# Tuning a nanobody against an AtuA-like domain

The target is an AtuA-like ferredoxin-fold domain-containing protein, possibly just one domain of it.

Target sequence: MSDVLLCDYAHARAGDKGNILSVAVFAYDPEHYAWLARELTVERVAGCLAHRRIGTVRRFELPNLSGLNFVVENALEGGVNASPGIDRHGKSLSYALLDLRLPAPS

Starting nanobody (VHH): DVQLQESGGGLVQAGGSLRLSCAASGSVSSFEVLGWWRQAPGKEREFVARILDEDEPRLADSVKGRFTISIDSAENTLALQMNRLKPEDTAVYYCFARQQKTYWGQGTQVTVSS

A model of the two together, with the target as the first chain:
Amino acid sequence: MSDVLLCDYAHARAGDKGNILSVAVFAYDPEHYAWLARELTVERVAGCLAHRRIGTVRRFELPNLSGLNFVVENALEGGVNASPGIDRHGKSLSYALLDLRLPAPS
Amino acid sequence: DVQLQESGGGLVQAGGSLRLSCAASGSVSSFEVLGWWRQAPGKEREFVARILDEDEPRLADSVKGRFTISIDSAENTLALQMNRLKPEDTAVYYCFARQQKTYWGQGTQVTVSS
């Protein structure tokens, strides 16, 4: 099974509000949305965050934007603590998601 | 609708350089993502590079250290500087830009001969 990097097929945007982190992931090519929705599951995203103390991960589909939005509760209380000299926690999560390897969309 | 026009393609010897440009009908600063894909004959399209708002540019591993992506605000263009070109870089290069939907250019041919 050949794998590809998510970052070669999608971009991600992140935000935070209190202890809730949101990350939206958008396929560059709308033809890859079905693949993205099939492969980028809540389980895979939660796996990226296994080193943090997190609550529920929920996924919302944005098909008109070829994207998926993940809402992660209690994301900012965990092991990646406030580090004022680096990117916001949301950007670190988006980078982690974009480094995921997924089965190729063919 | 946004229209994208690539330029700068052509024939170059291995080891050489080319600079691709992509002109947009709207302001390049209005897009969330700008980038390049390529497609070699008989192969699937592949990601080359993209640039986001505040993030560092992302380049495919196969072109890291050789290609640079940038925005020229004065010319309102997206650029791809391609150095140390190899025959495997031969492809049609497509500009893309995304706001809510993705816009694509028509492509410009790059051919690298040995």
């Amino acid at each position: 099974m050949s794998d590809v990097l998510l970052c070669d097929y999608a971009h991600a945007r992140a935000g935070d509000k209190g202890n809730i982190l949101s990350v939206a992931v958008f396929a560059y090519d709308p033809e890859h949305y079905a693949w993205l929705a099939r492969e980028l599951t809540v389980e895979r995203v939660a796996g990226c965050l296994a080193h943090r103390r997190i609550g529920t991960v929920r996924r919302f589909e944005l098909p008109n934007l070829s994207g998926l939005n993940f809402v992660v509760e209690n994301a900012l209380e965990g092991g990646v603590n406030a580090s004022p000299g680096i990117d916001r926690h949301g950007k670190s999560l988006s980078y982690a998601l974009l480094d995921l390897r997924l089965p190729a969309p063919s | 609708d946004v229209q994208l026009q690539e330029s700068g393609g052509g024939l170059v010897q291995a080891g050489g350089s080319l600079r691709l440009s992509c002109a947009a009908s709207g302001s390049v600063s209005s897009f969330e993502v700008l980038g390049w894909w390529r497609q070699a004959p008989g192969k699937e399209r592949e990601f080359v590079a993209r640039i986001l708002d505040e993030d560092e540019p992302r380049l495919a591993d196969s072109v890291k250290g050789r290609f640079t992506i940038s925005i020229d605000s004065a010319e309102n263009t997206l650029a791809l500087q391609m150095n140390r070109l190899k025959p495997e870089d031969t492809a049609v290069y497509y500009c893309f830009a995304r706001q809510q939907k993705t816009y694509w250019g028509q492509g410009t041919q790059v051919t690298v001969s040995s």

The site spans the target's helical residues C7, D8, Y9, E31, H32 and W35, strand residues L5, H11 and R101, and loop residues Y28, D29, P105 and S106. Numbering runs sequentially along each chain rather than following an antibody scheme.

The structures here are all models, so every effect on binding is a prediction, not a measurement. Each mutant is compared with the baseline, the best design so far. The first baseline is the starting nanobody, which has no reliable position on the target and so no contacts we can trust.

## Around the three CDR loops

Q: R98→L trades a positive charge in the binder's CDR3 for a hydrophobic branch. Does this mutant hold onto the target as well as before?

A: No, it is predicted to hold on less well. It still has no dependable pose, so contacts cannot tell us why.

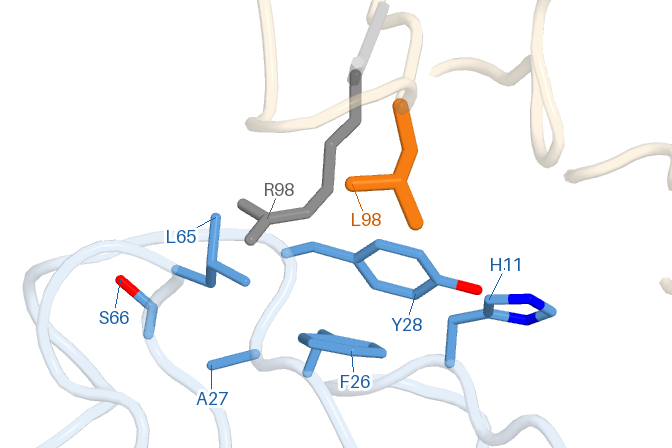
R98→L near target H11, F26 and Y28, with the old side chain gray, the new one orange and target residues blue. These views use one predicted model apiece and draw its polar contacts as dashes; the discussion ignores those that don't recur across predictions.

Q: Would R58→I, a similar swap in CDR2, hurt how the binder sticks?

A: Yes, it is predicted to hurt. Isoleucine cannot form arginine's salt bridges, but with the docking uncertain, we cannot point to a lost partner.

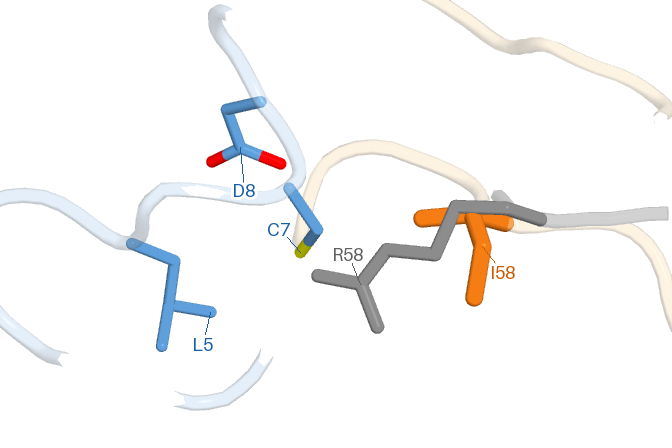
R58→I with target L5, C7 and D8.

Q: Does R98→T, which puts a small polar side chain in CDR3, sacrifice binding strength?

A: Yes, predicted strength drops, and the pose stays unresolved. Neither leucine nor threonine improves on arginine here, so removing the charge is evidently not enough.

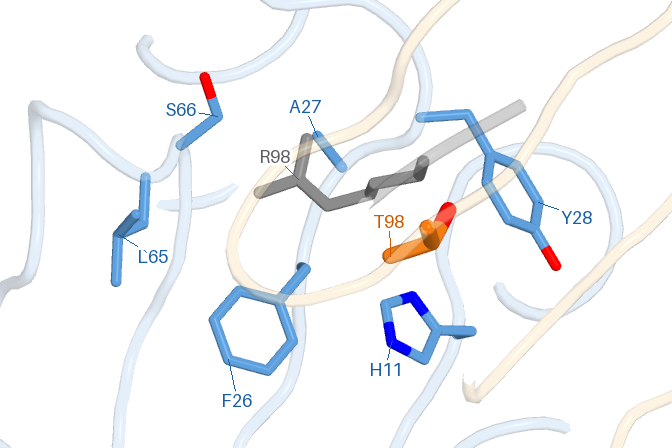
R98→T with target H11, F26 and Y28.

Q: T102→S removes a methyl group from CDR3 and keeps the hydroxyl. Is the hold as good as before?

A: Yes, about as good in the model. The mutant finds no convincing pose and is not kept.

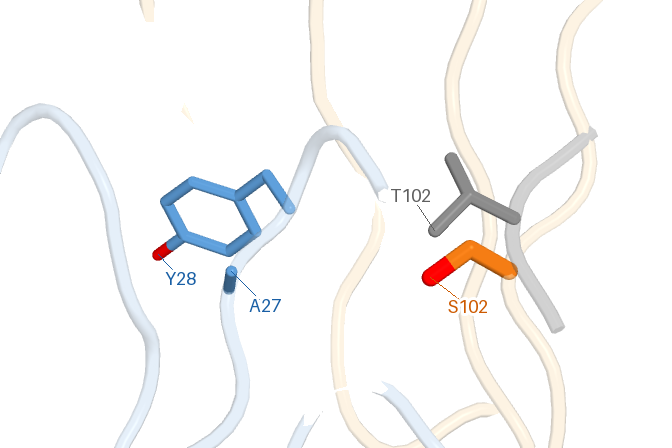
T102→S with target A27 and Y28.

Q: Would neutralizing a CDR1 acid with E32→Q, together with R98→L in CDR3, hurt binding?

A: Yes, it is expected to hurt, and the placement remains uncertain. R98→L is unfavorable alone, and the glutamine does not rescue it.

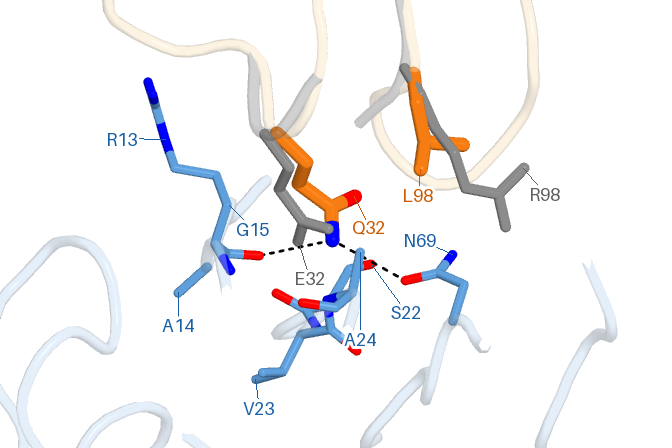
E32→Q and R98→L near target R13, A14 and S22, with the old binder laid onto the new pose.

Q: Does V33→M, a longer and more flexible side chain in CDR1, cost binding strength?

A: Yes, computed strength falls. There is no trustworthy interface to explain the loss.

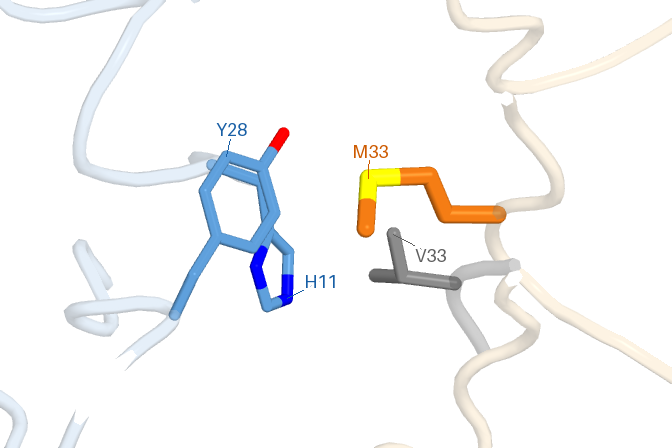
V33→M with target H11 and Y28.

## CDR2, and position 100 in CDR3

Q: D53→N turns a CDR2 acid into an amide of similar shape. Does the mutant hold on as well?

A: Yes, the prediction is about the same. The binder still does not settle, and the baseline keeps D53.

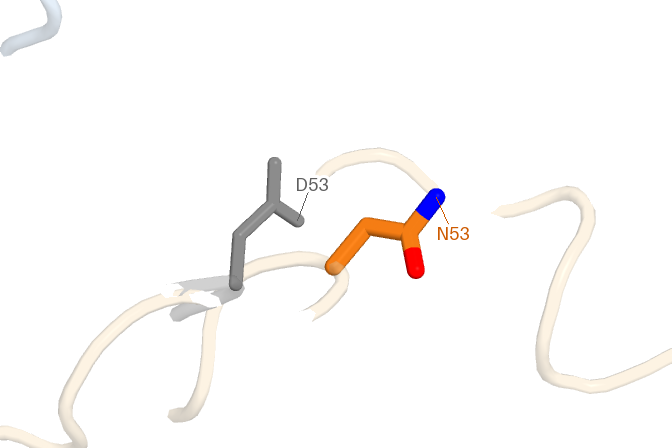
D53→N, with no target residue close enough to draw.

Q: Would R58→W in CDR2 plus Q100→L in CDR3, both more hydrophobic, hurt how the binder sticks?

A: Yes, the pair is predicted to hurt. The extra nonpolar surface produces no reliable pose, and the effects of the two swaps cannot be separated.

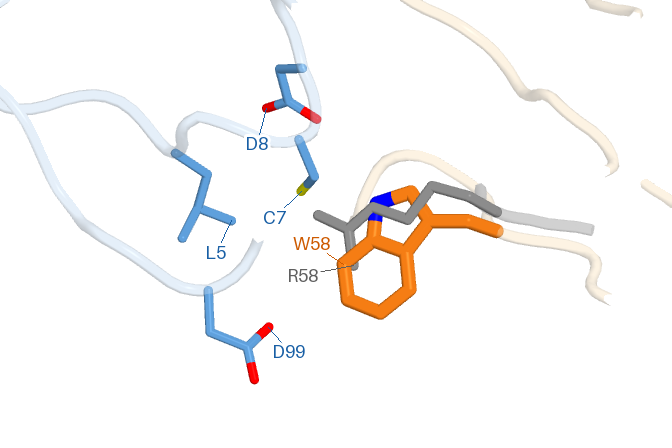
R58→W with target L5, C7, D8 and D99.

Q: Does R50→Q, which keeps this CDR2 position polar but removes its charge, sacrifice strength?

A: Yes, modeled strength goes down. The charge or reach of arginine may matter, though the uncertain pose cannot confirm that.

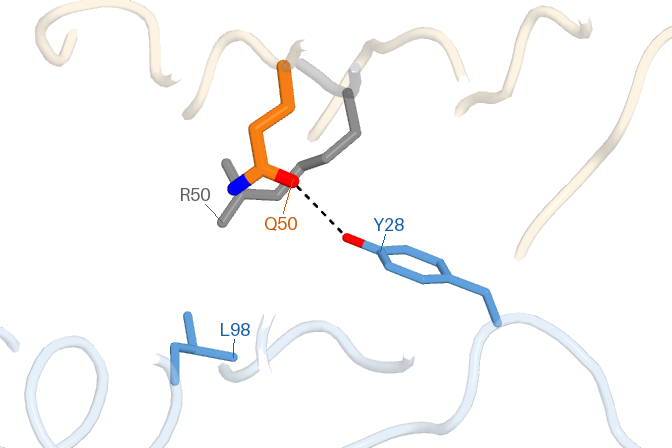
R50→Q with target Y28 and L98.

Q: D55→G removes a CDR2 side chain and frees the backbone. Does the binder hold on as well as before?

A: Yes, about as well by prediction. The added flexibility brings no clear docking position, and the swap is left behind.

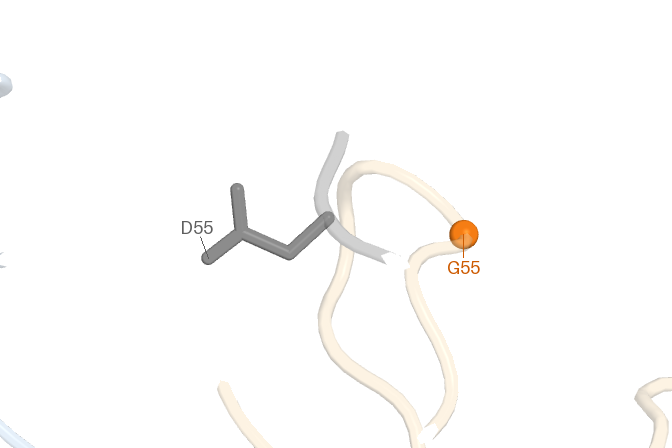
D55→G with the old binder laid onto the new pose and no target residue close enough to draw.

Q: Would shortening the neighboring acid with E54→D hurt?

A: No, the model suggests no real effect, and the pose remains unsettled. The starting nanobody is still the baseline.

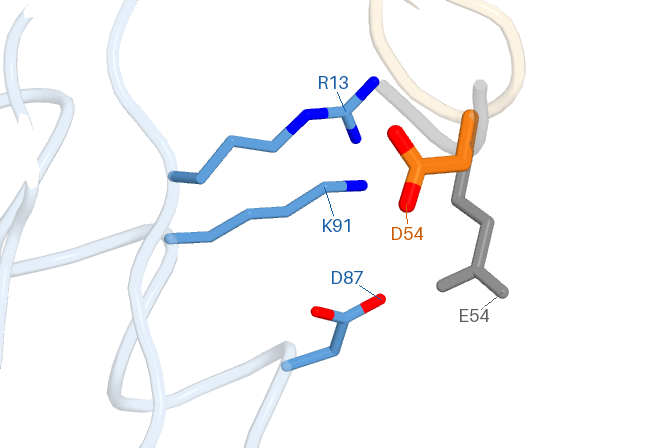
E54→D with target R13, D87 and K91.

## CDR3 and the edge of CDR1

Q: L34→I shifts a branch point in CDR1, while R98→Y puts an aromatic ring in CDR3. Neither old residue has a reliable contact. Does the pair sacrifice binding strength?

A: No, predicted strength improves greatly, and the binder now takes a well-defined pose. Its Y98 packs against target H11 and Y28 and hydrogen-bonds to target R13, while I34 makes no consistent contact.

Tyrosine plausibly suits this patch because it offers a flat face to the target's rings and a hydroxyl to polar neighbors, a combination that arginine, leucine and threonine lack. I34 could still help by shaping the binder, so the credit belongs to the pair. Both swaps enter the baseline.

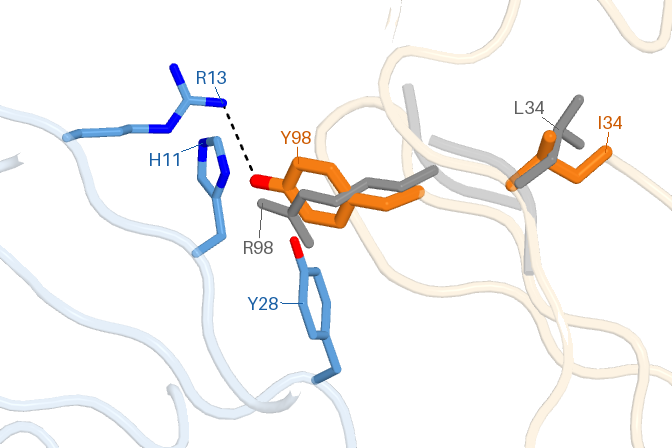
R98→Y and L34→I with target H11, R13 and Y28, the old binder laid onto the new pose.

Q: Now take Y98→F with Q100→E, both in CDR3. Y98 has the ring contacts and hydrogen bond just described, and Q100 only grazes target R13. Does the mutant hold on as well?

A: No, its predicted hold is far weaker, and the pose becomes unreliable. Phenylalanine keeps the ring but lacks the hydroxyl, which may be important. The new negative charge could also be responsible, even though an acid near an arginine looks attractive on paper.

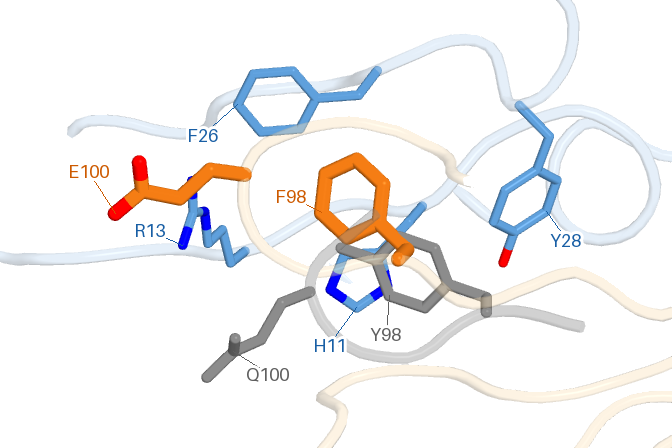
Y98→F and Q100→E with target H11, R13, F26 and Y28.

Q: In CDR3, F96 rests against target Y28, while Y98 contacts target H11, R13 and Y28. Would F96→Y with Y98→T hurt?

A: Yes, it is predicted to hurt badly, with no dependable pose left. Threonine has a hydroxyl but neither the ring nor the reach of tyrosine. That is a plausible cause, although the added hydroxyl at 96 may contribute.

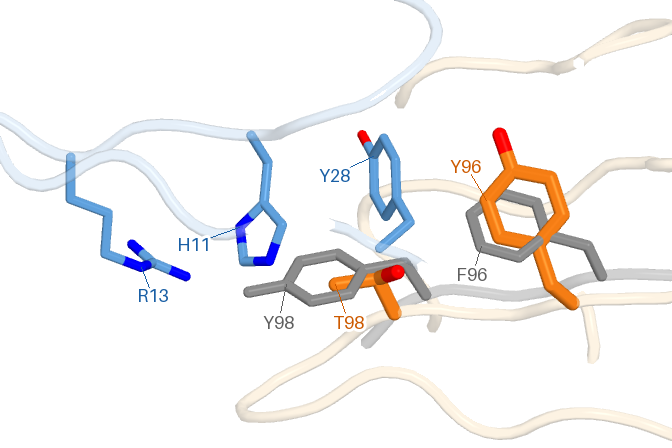
Y98→T and F96→Y with target H11, R13 and Y28.

## The CDR2 and CDR3 sides of the interface

Q: L52 in CDR2 has no persistent contact with the target. Does L52→R sacrifice strength?

A: No, computed strength improves. R52 makes no persistent contact either, but the binder's R58 now packs against target L5. The benefit may be indirect, perhaps a small shift in CDR2 or added positive charge on the side facing target D8. The swap joins the baseline.

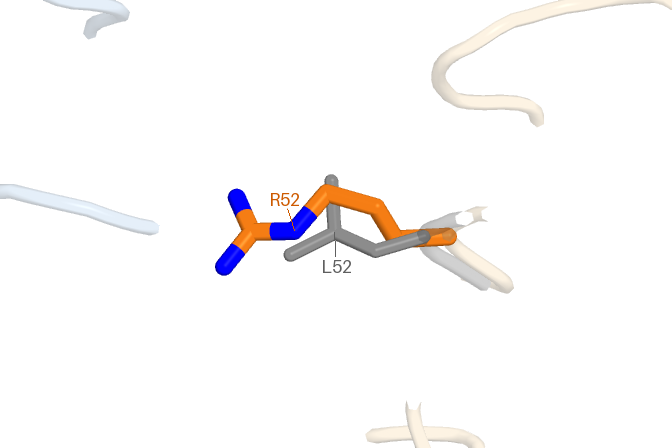
L52→R, with no target residue close enough to draw.

Q: R50 in CDR2 forms a salt bridge with target D8. In this baseline, Y98 in CDR3 packs against target H11 and Y28, and its hydrogen bond goes to H11. With R50→E and Y98→L, does the binder hold on as well?

A: No, it is predicted to hold on far less well, and its placement is no longer reliable. Glutamate would likely repel target D8, and leucine offers neither a ring nor a hydroxyl. Either swap, or both, could account for the loss.

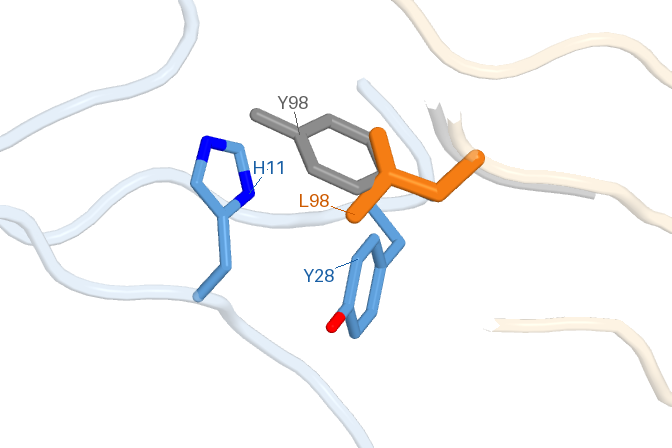
Y98→L with target H11 and Y28, the mutant laid onto the earlier design's pose.

Q: R58 in CDR2 lies against target L5 and D8 and forms a salt bridge with D8. F96 in CDR3 packs against target Y28. Would R58→P with F96→Y hurt?

A: Yes, it is expected to hurt, although the pose survives. Y96 still packs against target Y28, whereas P58 merely brushes D8. The lost salt bridge and packing are the likelier cause, and proline may also constrain the backbone, but neither swap is tested alone.

Since this pose tolerates Y96, the earlier collapse with F96→Y and Y98→T probably owes more to position 98.

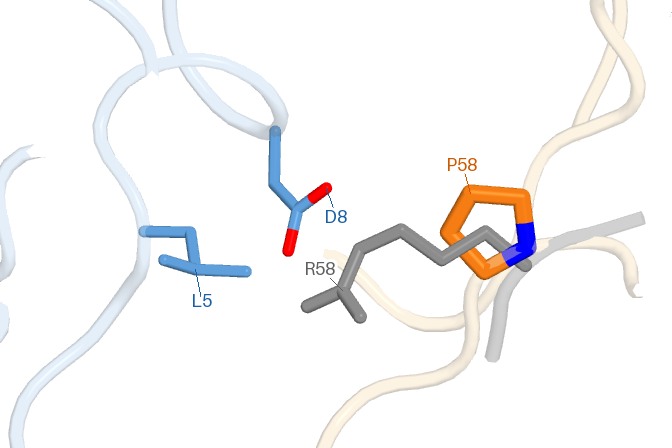
R58→P with target L5 and D8.

Q: T102 in CDR3 now just skims target Y28. Does T102→S sacrifice strength on this baseline?

A: No, predicted strength improves, and the swap is kept. S102 hydrogen-bonds to the backbone of target Y28, and the binder's framework residue E44 gains packing against target P105.

Losing the methyl group may let the hydroxyl turn toward that backbone. The same swap makes little difference in the starting nanobody, presumably because such a fine adjustment needs a settled interface.

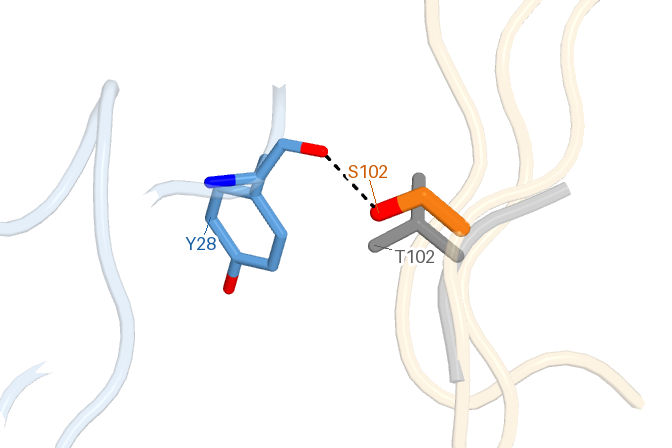
T102→S with target Y28.

Q: R52 in CDR2 now lightly touches target C7 and Y28. Does R52→K hold on as well as before?

A: Yes, about as well in the model. K52 has no lasting contact and the binder's R58 loses its packing against target D8, with little net effect. Arginine and lysine performing alike fits a role for charge more than exact shape. The baseline keeps R52.

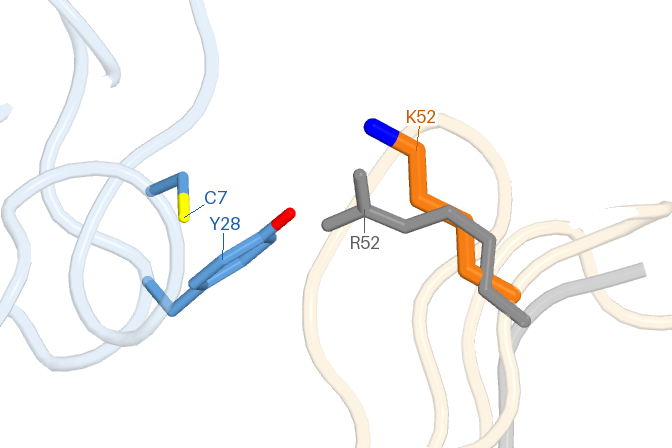
R52→K with target C7 and Y28.

## The whole interface

The best design carries L34→I, L52→R, R98→Y and T102→S. It is predicted to bind far better than the starting nanobody, with a confidently modeled interface.

Final sequence: DVQLQESGGGLVQAGGSLRLSCAASGSVSSFEVIGWWRQAPGKEREFVARIRDEDEPRLADSVKGRFTISIDSAENTLALQMNRLKPEDTAVYYCFAYQQKSYWGQGTQVTVSS

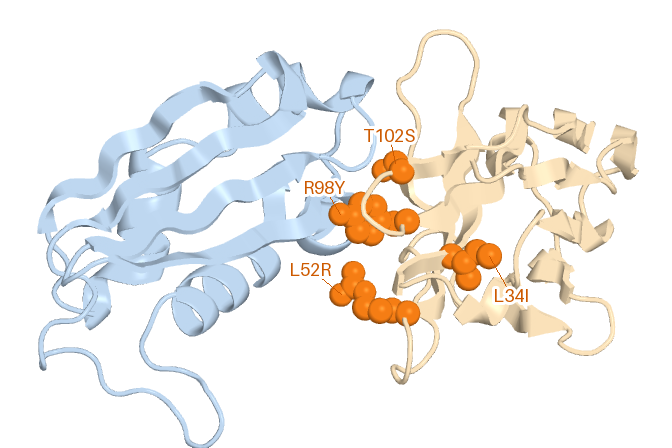
The final complex, with the target pale blue, the binder pale orange and side chains that differ from the start shown as orange spheres.

The predictions favor aromatic packing around target Y28, supplied by the binder's W37, F96 and Y98. Position 98 appears to want both a ring and a hydroxyl, which let tyrosine pack against target H11 and hydrogen-bond to it. Serine is favored over threonine at 102, where it reaches the backbone of target Y28. I34 is worth retaining because it arrives with Y98, though its own role is unresolved.

Around target D8, the models favor long, positive side chains. The binder's R50 and R58 both form salt bridges with it, and either arginine or lysine serves at 52.

The framework carries much of the remaining interface, though no mutant tests it. The binder's W37 also packs against target Y9 and H32, F47 against D8 and Y9, and W104 against D29. Its R45 forms a salt bridge with target D29, while E44 packs against target H32, P105 and S106. Backbone hydrogen bonds link binder E44, R45 and F47 to target S106, H32 and Y9, respectively.

The predictions argue against giving up Y98 or replacing R50 and R58 with neutral or acidic residues, although that evidence comes from paired swaps or uncertain poses. Overall, they favor rings against the target's H11 and Y28, hydroxyls placed to hydrogen-bond there, and positive charge facing its D8.